A tryptophan in a surface loop is the landmark of this site on yeast mitochondrial monothiol glutaredoxin-5. Our binder is an antibody Fv. Every complex here is a computed model, and every binding outcome is a prediction drawn from such models, with nothing measured.

Target: LSTEIRKAIEDAIESAPVVLFMKGTPEFPKCGFSRATIGLLGNQGVDPAKFAAYNVLEDPELREGIKEFSEWPTIPQLYVNKEFIGGCDVITSMARSGELADLLEEAQALVPEEEEETKDR

Starting Fv: VH: EVQLVQSGAEVKKPGESLKISCKGSGYDSDIPTLGWVRQMPGKGLEWMGMIMRQNQYAYYSEKFKVQVTISADKSISTAYLQWSSLKASDTAMYYCARNRPEGTLWGAYWGQGTLVTVSS VL: DIVMTQTPLSLSVTPGQPASISCRSSQSVTDSDGTSLLHWYLQKPGQSPQLLIYEGSNRASGVPDRFSGSGSGTDFTLKISRVEAEDVGVYYCMQLFRLPYTFGQGTKVEIK

Numbering runs sequentially along each chain. Antibody residues are introduced as heavy-chain or light-chain; the others are the target's. The tryptophan, Trp72, starts out against heavy-chain Met50, Met52 and Tyr59 and light-chain Leu99, with Glu71 and Pro73 beside it in its loop. Each trial mutates the current lead, initially the starting Fv.

Q: Trial 1 is light-chain Ser32Ile/Asp33Tyr/Arg98Met. The serine hydrogen-bonds to Lys23, the aspartate forms a salt bridge with Arg63 while lying near Glu64, and the arginine rests on Phe33. Is this variant going to bind worse?

A: Yes, far worse, by prediction. No reliable pose emerges, but replacing polar partners of Lys23 and Arg63 with hydrophobic side chains plausibly suits that basic patch poorly.

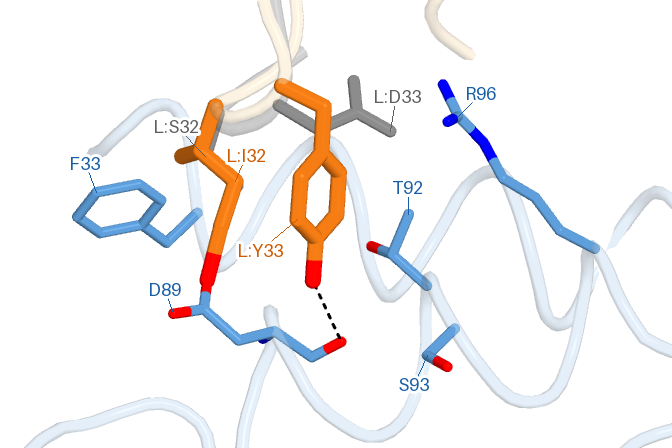
Light-chain Ser32Ile/Asp33Tyr, with the old binder overlaid on the new pose, shows old side chains in gray, new ones in orange and target Phe33, Asp89, Ser93 and Arg96 in blue. Only one of the repeated predictions is pictured each time, with dashes for its possible hydrogen bonds; some don't hold up in repeat predictions, and the text doesn't count them.

Q: Trial 2 combines heavy-chain Asn99Arg/Gly103Asn with light-chain Leu37Tyr. The asparagine and glycine, in CDR-H3, only graze Glu71, while the leucine lies against Pro73. How does predicted affinity change?

A: It falls sharply. The model cannot place the antibody with confidence. All three side chains grow, so crowding is possible, though none can be singled out.

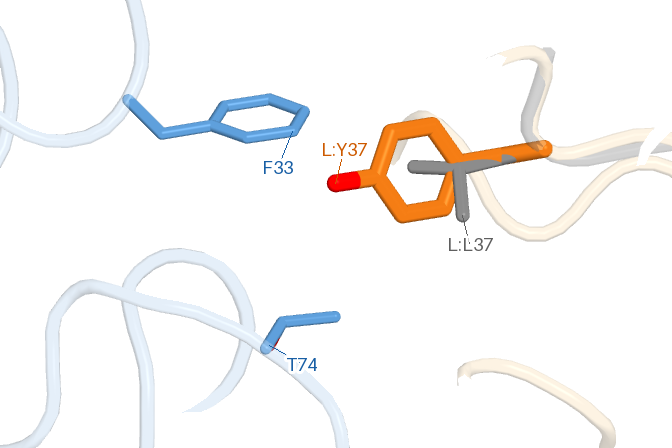
Light-chain Leu37Tyr appears with target Phe33 and Thr74, the old binder overlaid on the new pose.

Q: Trial 3, heavy-chain Tyr57Asn, replaces a CDR-H2 tyrosine that hydrogen-bonds to Glu83. Is it a help, a hindrance or neither?

A: A predicted hindrance. Asparagine keeps that bond, and a few contacts even appear elsewhere, so the contacts do not explain the loss. Perhaps the ring offers something beyond its hydroxyl.

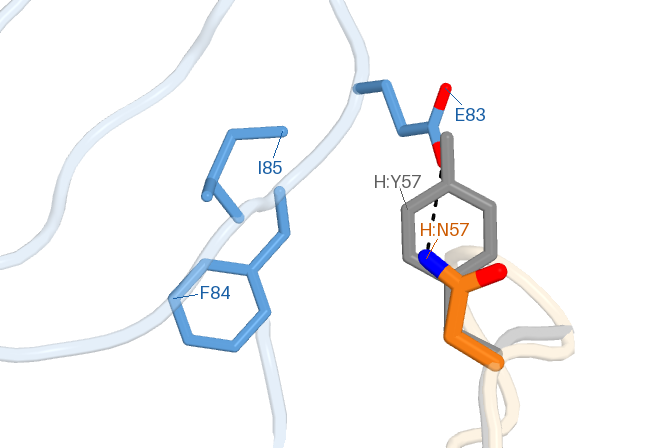
Heavy-chain Tyr57Asn appears beside target Glu83, Phe84 and Ile85.

Q: Trial 4 is heavy-chain Met52Phe, where the methionine nestles against Trp72 and Phe84. Would this variant improve on the current lead?

A: No, it is a large predicted setback, with no dependable pose. A rigid ring may not fit where flexible methionine does, at least with these neighbours.

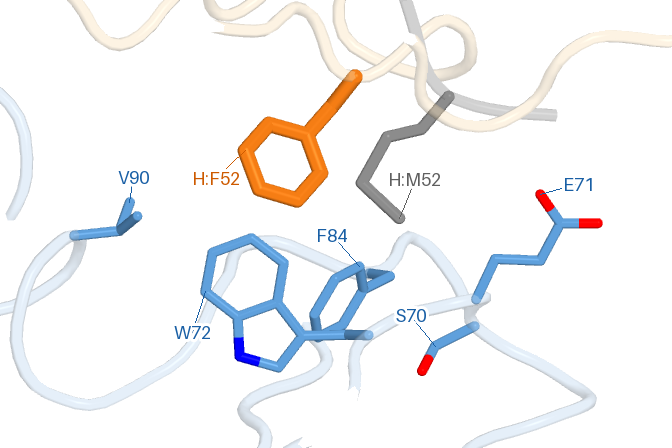
Heavy-chain Met52Phe is shown with target Trp72, Phe84 and Val90.

Q: Trial 5 is heavy-chain Thr33Ile/Gln54Glu/Thr104Lys. The first threonine hydrogen-bonds to Glu71, the glutamine bonds to the backbone of Lys82 and Phe84, and the second threonine touches Lys67, Glu71 and Pro73. Is this positive, negative or null for affinity?

A: Negative, the prediction says. The isoleucine meets Trp72, the glutamate keeps the Phe84 bond, and the lysine pairs with Glu64. However, heavy-chain Met52 leaves Trp72 and Phe84, and heavy-chain Arg53 loses its salt bridge to Glu71. These central losses probably outweigh the gains.

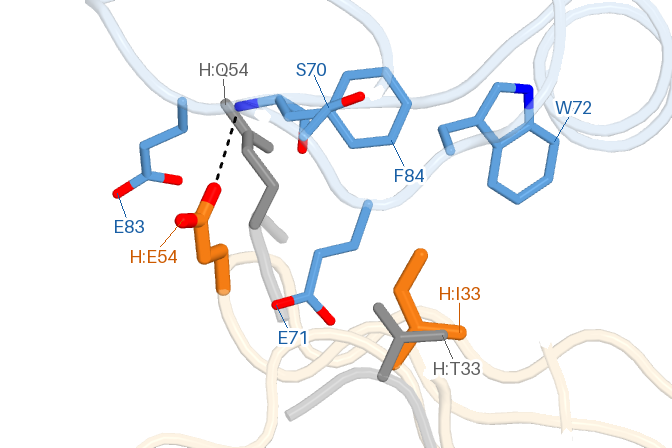
Heavy-chain Thr33Ile/Gln54Glu appears with target Glu71, Trp72, Glu83 and Phe84, the old binder overlaid on the new pose.

Q: Trial 6 is heavy-chain Pro32Lys/Met52Phe/Gln54Lys. The CDR-H1 proline has no lasting contact, the methionine touches Trp72 and Phe84, and the glutamine holds the backbone of Lys82 and Phe84. Does this weaken the interaction?

A: No, the modelled interaction tightens, and this becomes the current lead. Heavy-chain Lys32 leans on Glu71, the phenylalanine spans Trp72, Phe84 and Val90, and heavy-chain Lys54 just brushes Glu83. Several polar bonds go, but heavy-chain Tyr57 now reaches Val90, Ser93 and Met94 on a helix. Since the same phenylalanine fares badly alone, one or both lysine mutations probably help accommodate it.

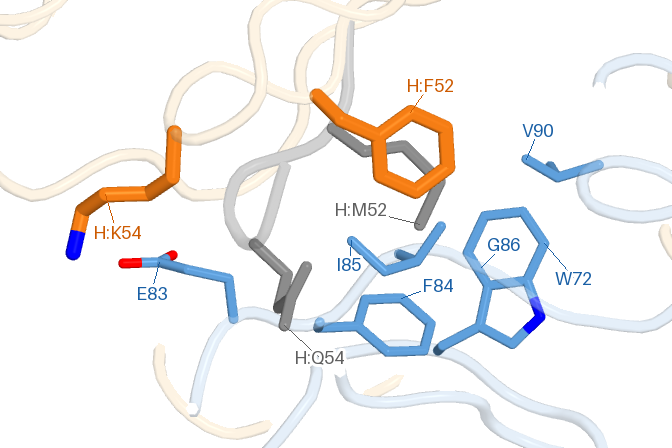
Heavy-chain Met52Phe/Gln54Lys appears with target Trp72, Glu83, Phe84 and Val90, the old binder overlaid on the new pose.

Q: Trial 7, heavy-chain Met50Tyr, changes the other methionine resting on Trp72. Is this variant going to bind worse?

A: Yes, predicted binding is far worse. Tyrosine still touches Trp72, but heavy-chain Thr104 loses that residue and heavy-chain Lys32 leaves Glu71. The bulkier ring may disturb the fit around the target loop.

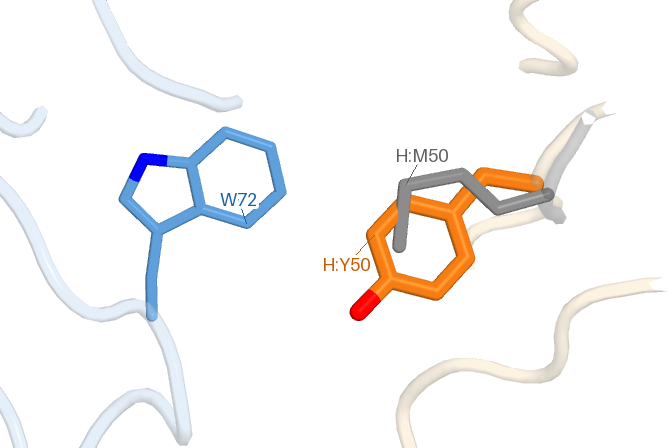
Heavy-chain Met50Tyr is shown beside target Trp72.

Q: Trial 8 joins heavy-chain Met50Trp/Glu102Arg to light-chain Arg98Tyr. The methionine touches Trp72, the glutamate pairs with Arg6 and bonds through its backbone to Glu71, and the arginine lies on Phe33 and pairs with Asp89. What happens to predicted affinity?

A: It falls steeply, leaving no trustworthy pose. Another large ring at heavy-chain position 50 is suspect, but the mutations also remove salt-bridge partners, so the cause stays open.

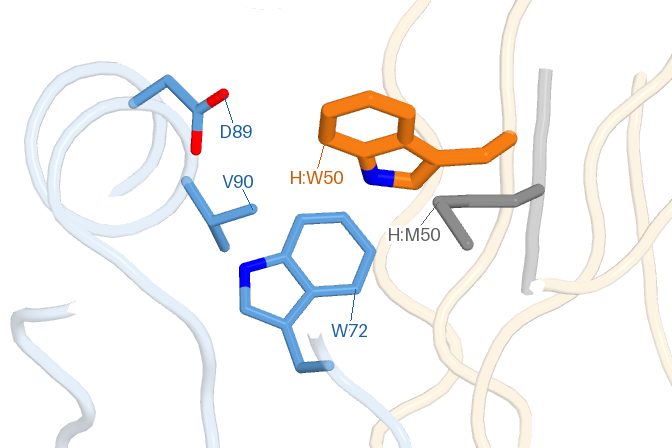
Heavy-chain Met50Trp is shown with target Trp72, Asp89 and Val90.

Q: Trial 9 is heavy-chain Phe52Ile/Glu102Met/Thr104Trp. The phenylalanine covers Trp72, Phe84 and Val90, the glutamate pairs with Arg6, and the threonine meets Lys67, Trp72 and Pro73. What is your verdict: help, hindrance or neither?

A: Neither, really, in the prediction, so the current lead stays. Isoleucine keeps the same partners, methionine trades Arg6 for Phe69, and tryptophan adds Glu68 and Glu71. Gains may offset losses, which include the bridge from light-chain Asp33 to Lys23.

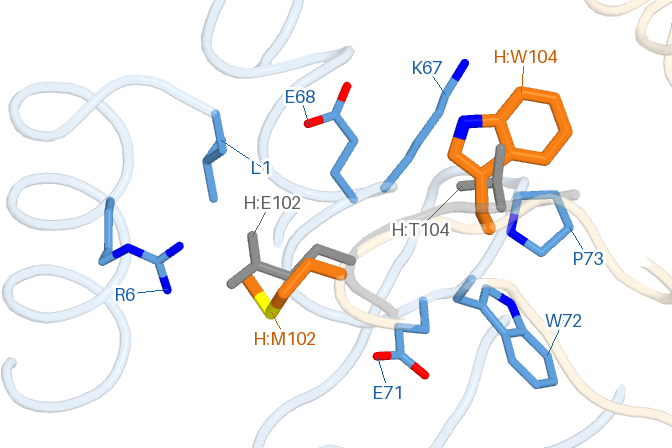
Heavy-chain Glu102Met/Thr104Trp appears with target Arg6, Lys67, Glu71, Trp72 and Pro73.

Q: Trial 10 is heavy-chain Gly103Thr, at a glycine that only skims Glu68 and Glu71. Would swapping to this variant improve our hit?

A: Yes, it is a predicted improvement, and it is carried forward. Threonine scarcely touches those residues either, so direct contact does not explain it. It may steady CDR-H3. Elsewhere, light-chain Asp33 gains a salt bridge with Lys67, though it also nears Glu64.

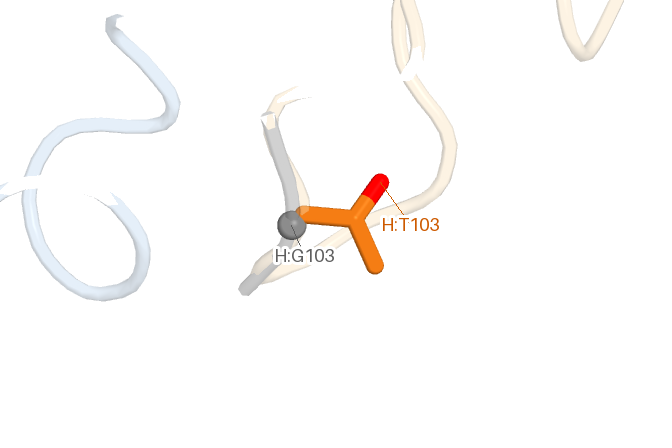
Heavy-chain Gly103Thr is shown with no target residue close enough to draw.

Q: Trial 11 pairs heavy-chain Glu102Gly with light-chain Tyr101Arg. The glutamate bridges to Arg6 and bonds through its backbone to Glu71; the tyrosine hardly reaches Trp72. Do you rate this positive, negative or null?

A: Positive for predicted affinity, and both mutations join the current lead. Glycine gives up Arg6 but keeps the backbone bond, while arginine only grazes Trp72 and Pro73. Heavy-chain Asn55 regains a bond to the Phe84 backbone. The more positive net charge may suit this acid-rich site, but neither mutation is tested alone.

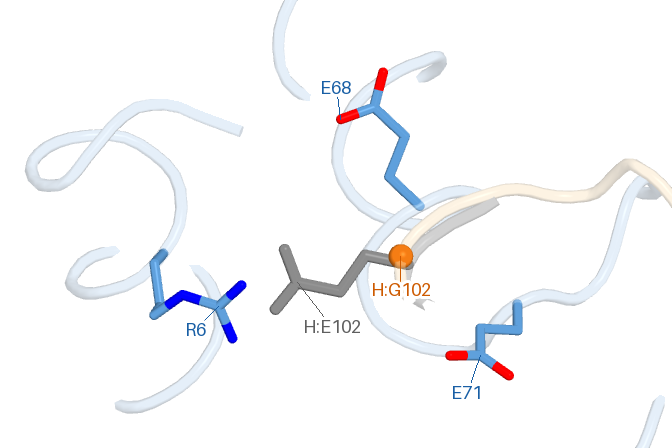
Heavy-chain Glu102Gly appears with target Arg6, Glu68 and Glu71.

Q: Trial 12 combines heavy-chain Arg100Lys with light-chain Phe97Leu. The arginine makes only glancing contact with Glu71, and the phenylalanine sits against Phe33. Does this weaken the interaction?

A: No, the computed interaction is essentially unaffected, and the current lead stays. Lysine still brushes Glu71 and leucine still covers Phe33, suggesting that conserving charge and hydrophobicity is enough here.

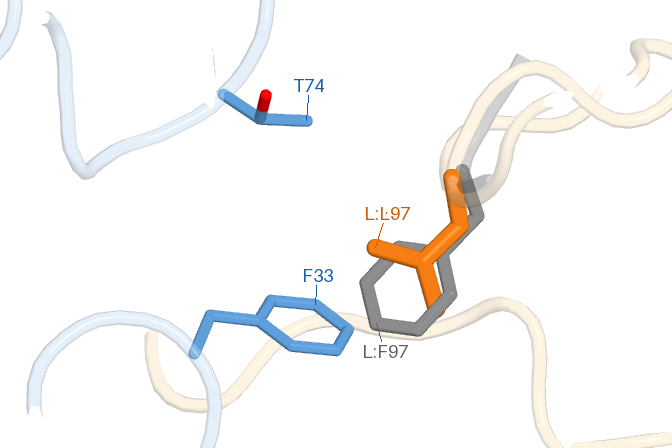
Light-chain Phe97Leu is shown beside target Phe33 and Thr74.

Q: Trial 13 is heavy-chain Gly102Tyr, where the glycine's backbone hydrogen-bonds to Glu71. Is this variant going to bind worse?

A: No, about equally, by prediction, and glycine is retained. Tyrosine makes the same backbone bond, and its ring appears to add little.

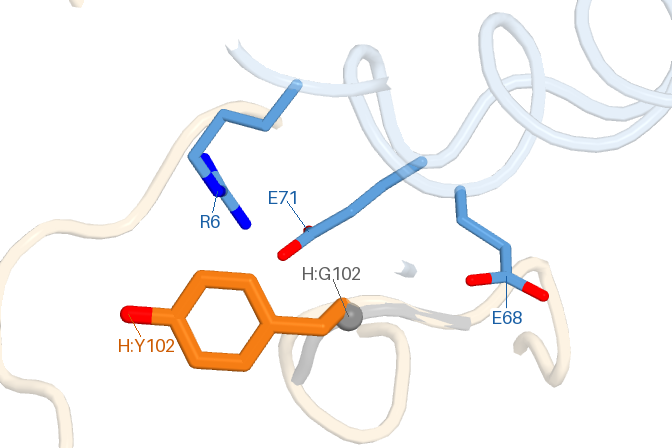
Heavy-chain Gly102Tyr appears with target Arg6, Glu68 and Glu71.

Q: Trial 14 is light-chain Leu99Phe. This CDR-L3 leucine touches Trp72 and Asp89, and its backbone bonds to the latter. How does predicted affinity respond?

A: It falls. Phenylalanine keeps those contacts and adds Val90, but heavy-chain Asn55 loses its Phe84 bond and heavy-chain Thr104 leaves Glu71. Extra bulk beside Trp72 may nudge other loops out of place.

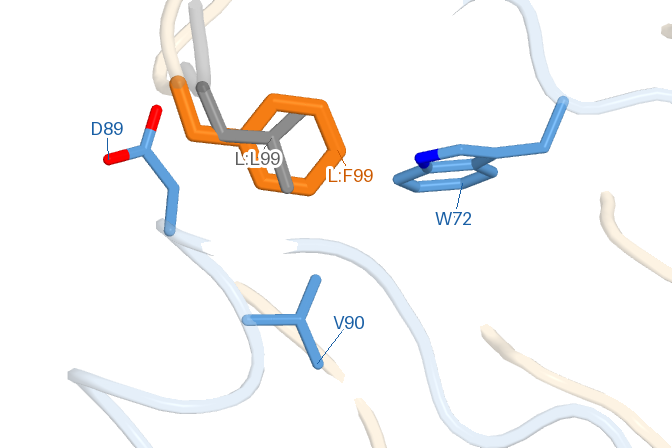
Light-chain Leu99Phe is shown with target Trp72, Asp89 and Val90.

Q: Trial 15 is heavy-chain Lys32Leu/Tyr57Lys. The lysine rests on Glu71; the tyrosine lies across Val90, Met94 and Glu99 and hydrogen-bonds to Ser93. Is this a help, a hindrance or neither?

A: A large predicted hindrance. Leucine merely skims Ser70, and the new lysine offers only a salt bridge with Glu99. That probably cannot replace a ring lying along the helix, although either mutation could contribute.

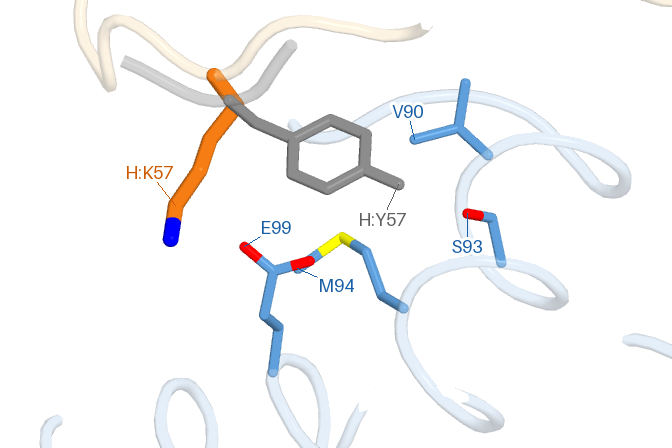
Heavy-chain Tyr57Lys appears with target Val90, Ser93, Met94 and Glu99.

Q: Trial 16, heavy-chain Gly102Arg, returns to the glycine whose backbone bonds to Glu71. Would this variant improve on the current lead?

A: No, it is predicted to be a lateral change and is not kept. The backbone bond persists. Glycine, tyrosine and arginine fare alike, so the main chain seems to do the work here.

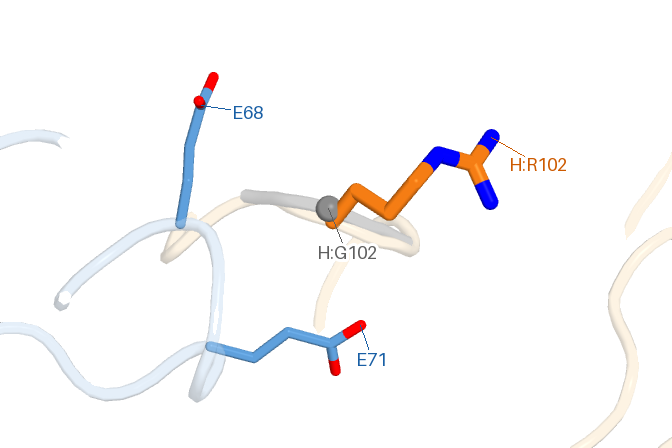
Heavy-chain Gly102Arg is shown beside target Glu68 and Glu71.

The best design overall comes from trial 11 and is predicted to bind far better than the start. It carries heavy-chain Pro32Lys/Met52Phe/Gln54Lys/Glu102Gly/Gly103Thr and light-chain Tyr101Arg.

Final Fv: VH: EVQLVQSGAEVKKPGESLKISCKGSGYDSDIKTLGWVRQMPGKGLEWMGMIFRKNQYAYYSEKFKVQVTISADKSISTAYLQWSSLKASDTAMYYCARNRPGTTLWGAYWGQGTLVTVSS VL: DIVMTQTPLSLSVTPGQPASISCRSSQSVTDSDGTSLLHWYLQKPGQSPQLLIYEGSNRASGVPDRFSGSGSGTDFTLKISRVEAEDVGVYYCMQLFRLPRTFGQGTKVEIK

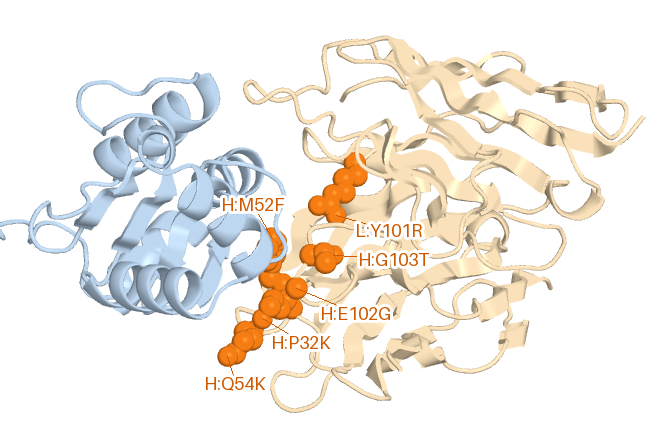
The final complex shows the target in pale blue, the binder in pale orange and side chains that differ from the start as orange spheres.

What does this target want? The predictions favor a snug hydrophobic collar around Trp72, with methionine at heavy-chain 50 and leucine at light-chain 99. Heavy-chain 52 calls for a hydrophobic side chain reaching Phe84 and Val90, though phenylalanine is favored there only alongside the lysine mutations at heavy-chain 32 and 54.

Around that core, they favor tyrosine at heavy-chain 57 against the helix, a hydrophobic residue at light-chain 97 against Phe33, and acidic or small polar residues at light-chain 31 to 33, facing Lys23, Arg63 and Lys67. Threonine is preferred to glycine at heavy-chain 103, while heavy-chain 102 bonds to Glu71 through its backbone and accepts varied side chains.

They argue against aromatic rings at heavy-chain 50 or light-chain 99 and against removing the ring at heavy-chain 57. Less certainly, since those mutations come in a group, they also discourage making the light-chain polar patch hydrophobic.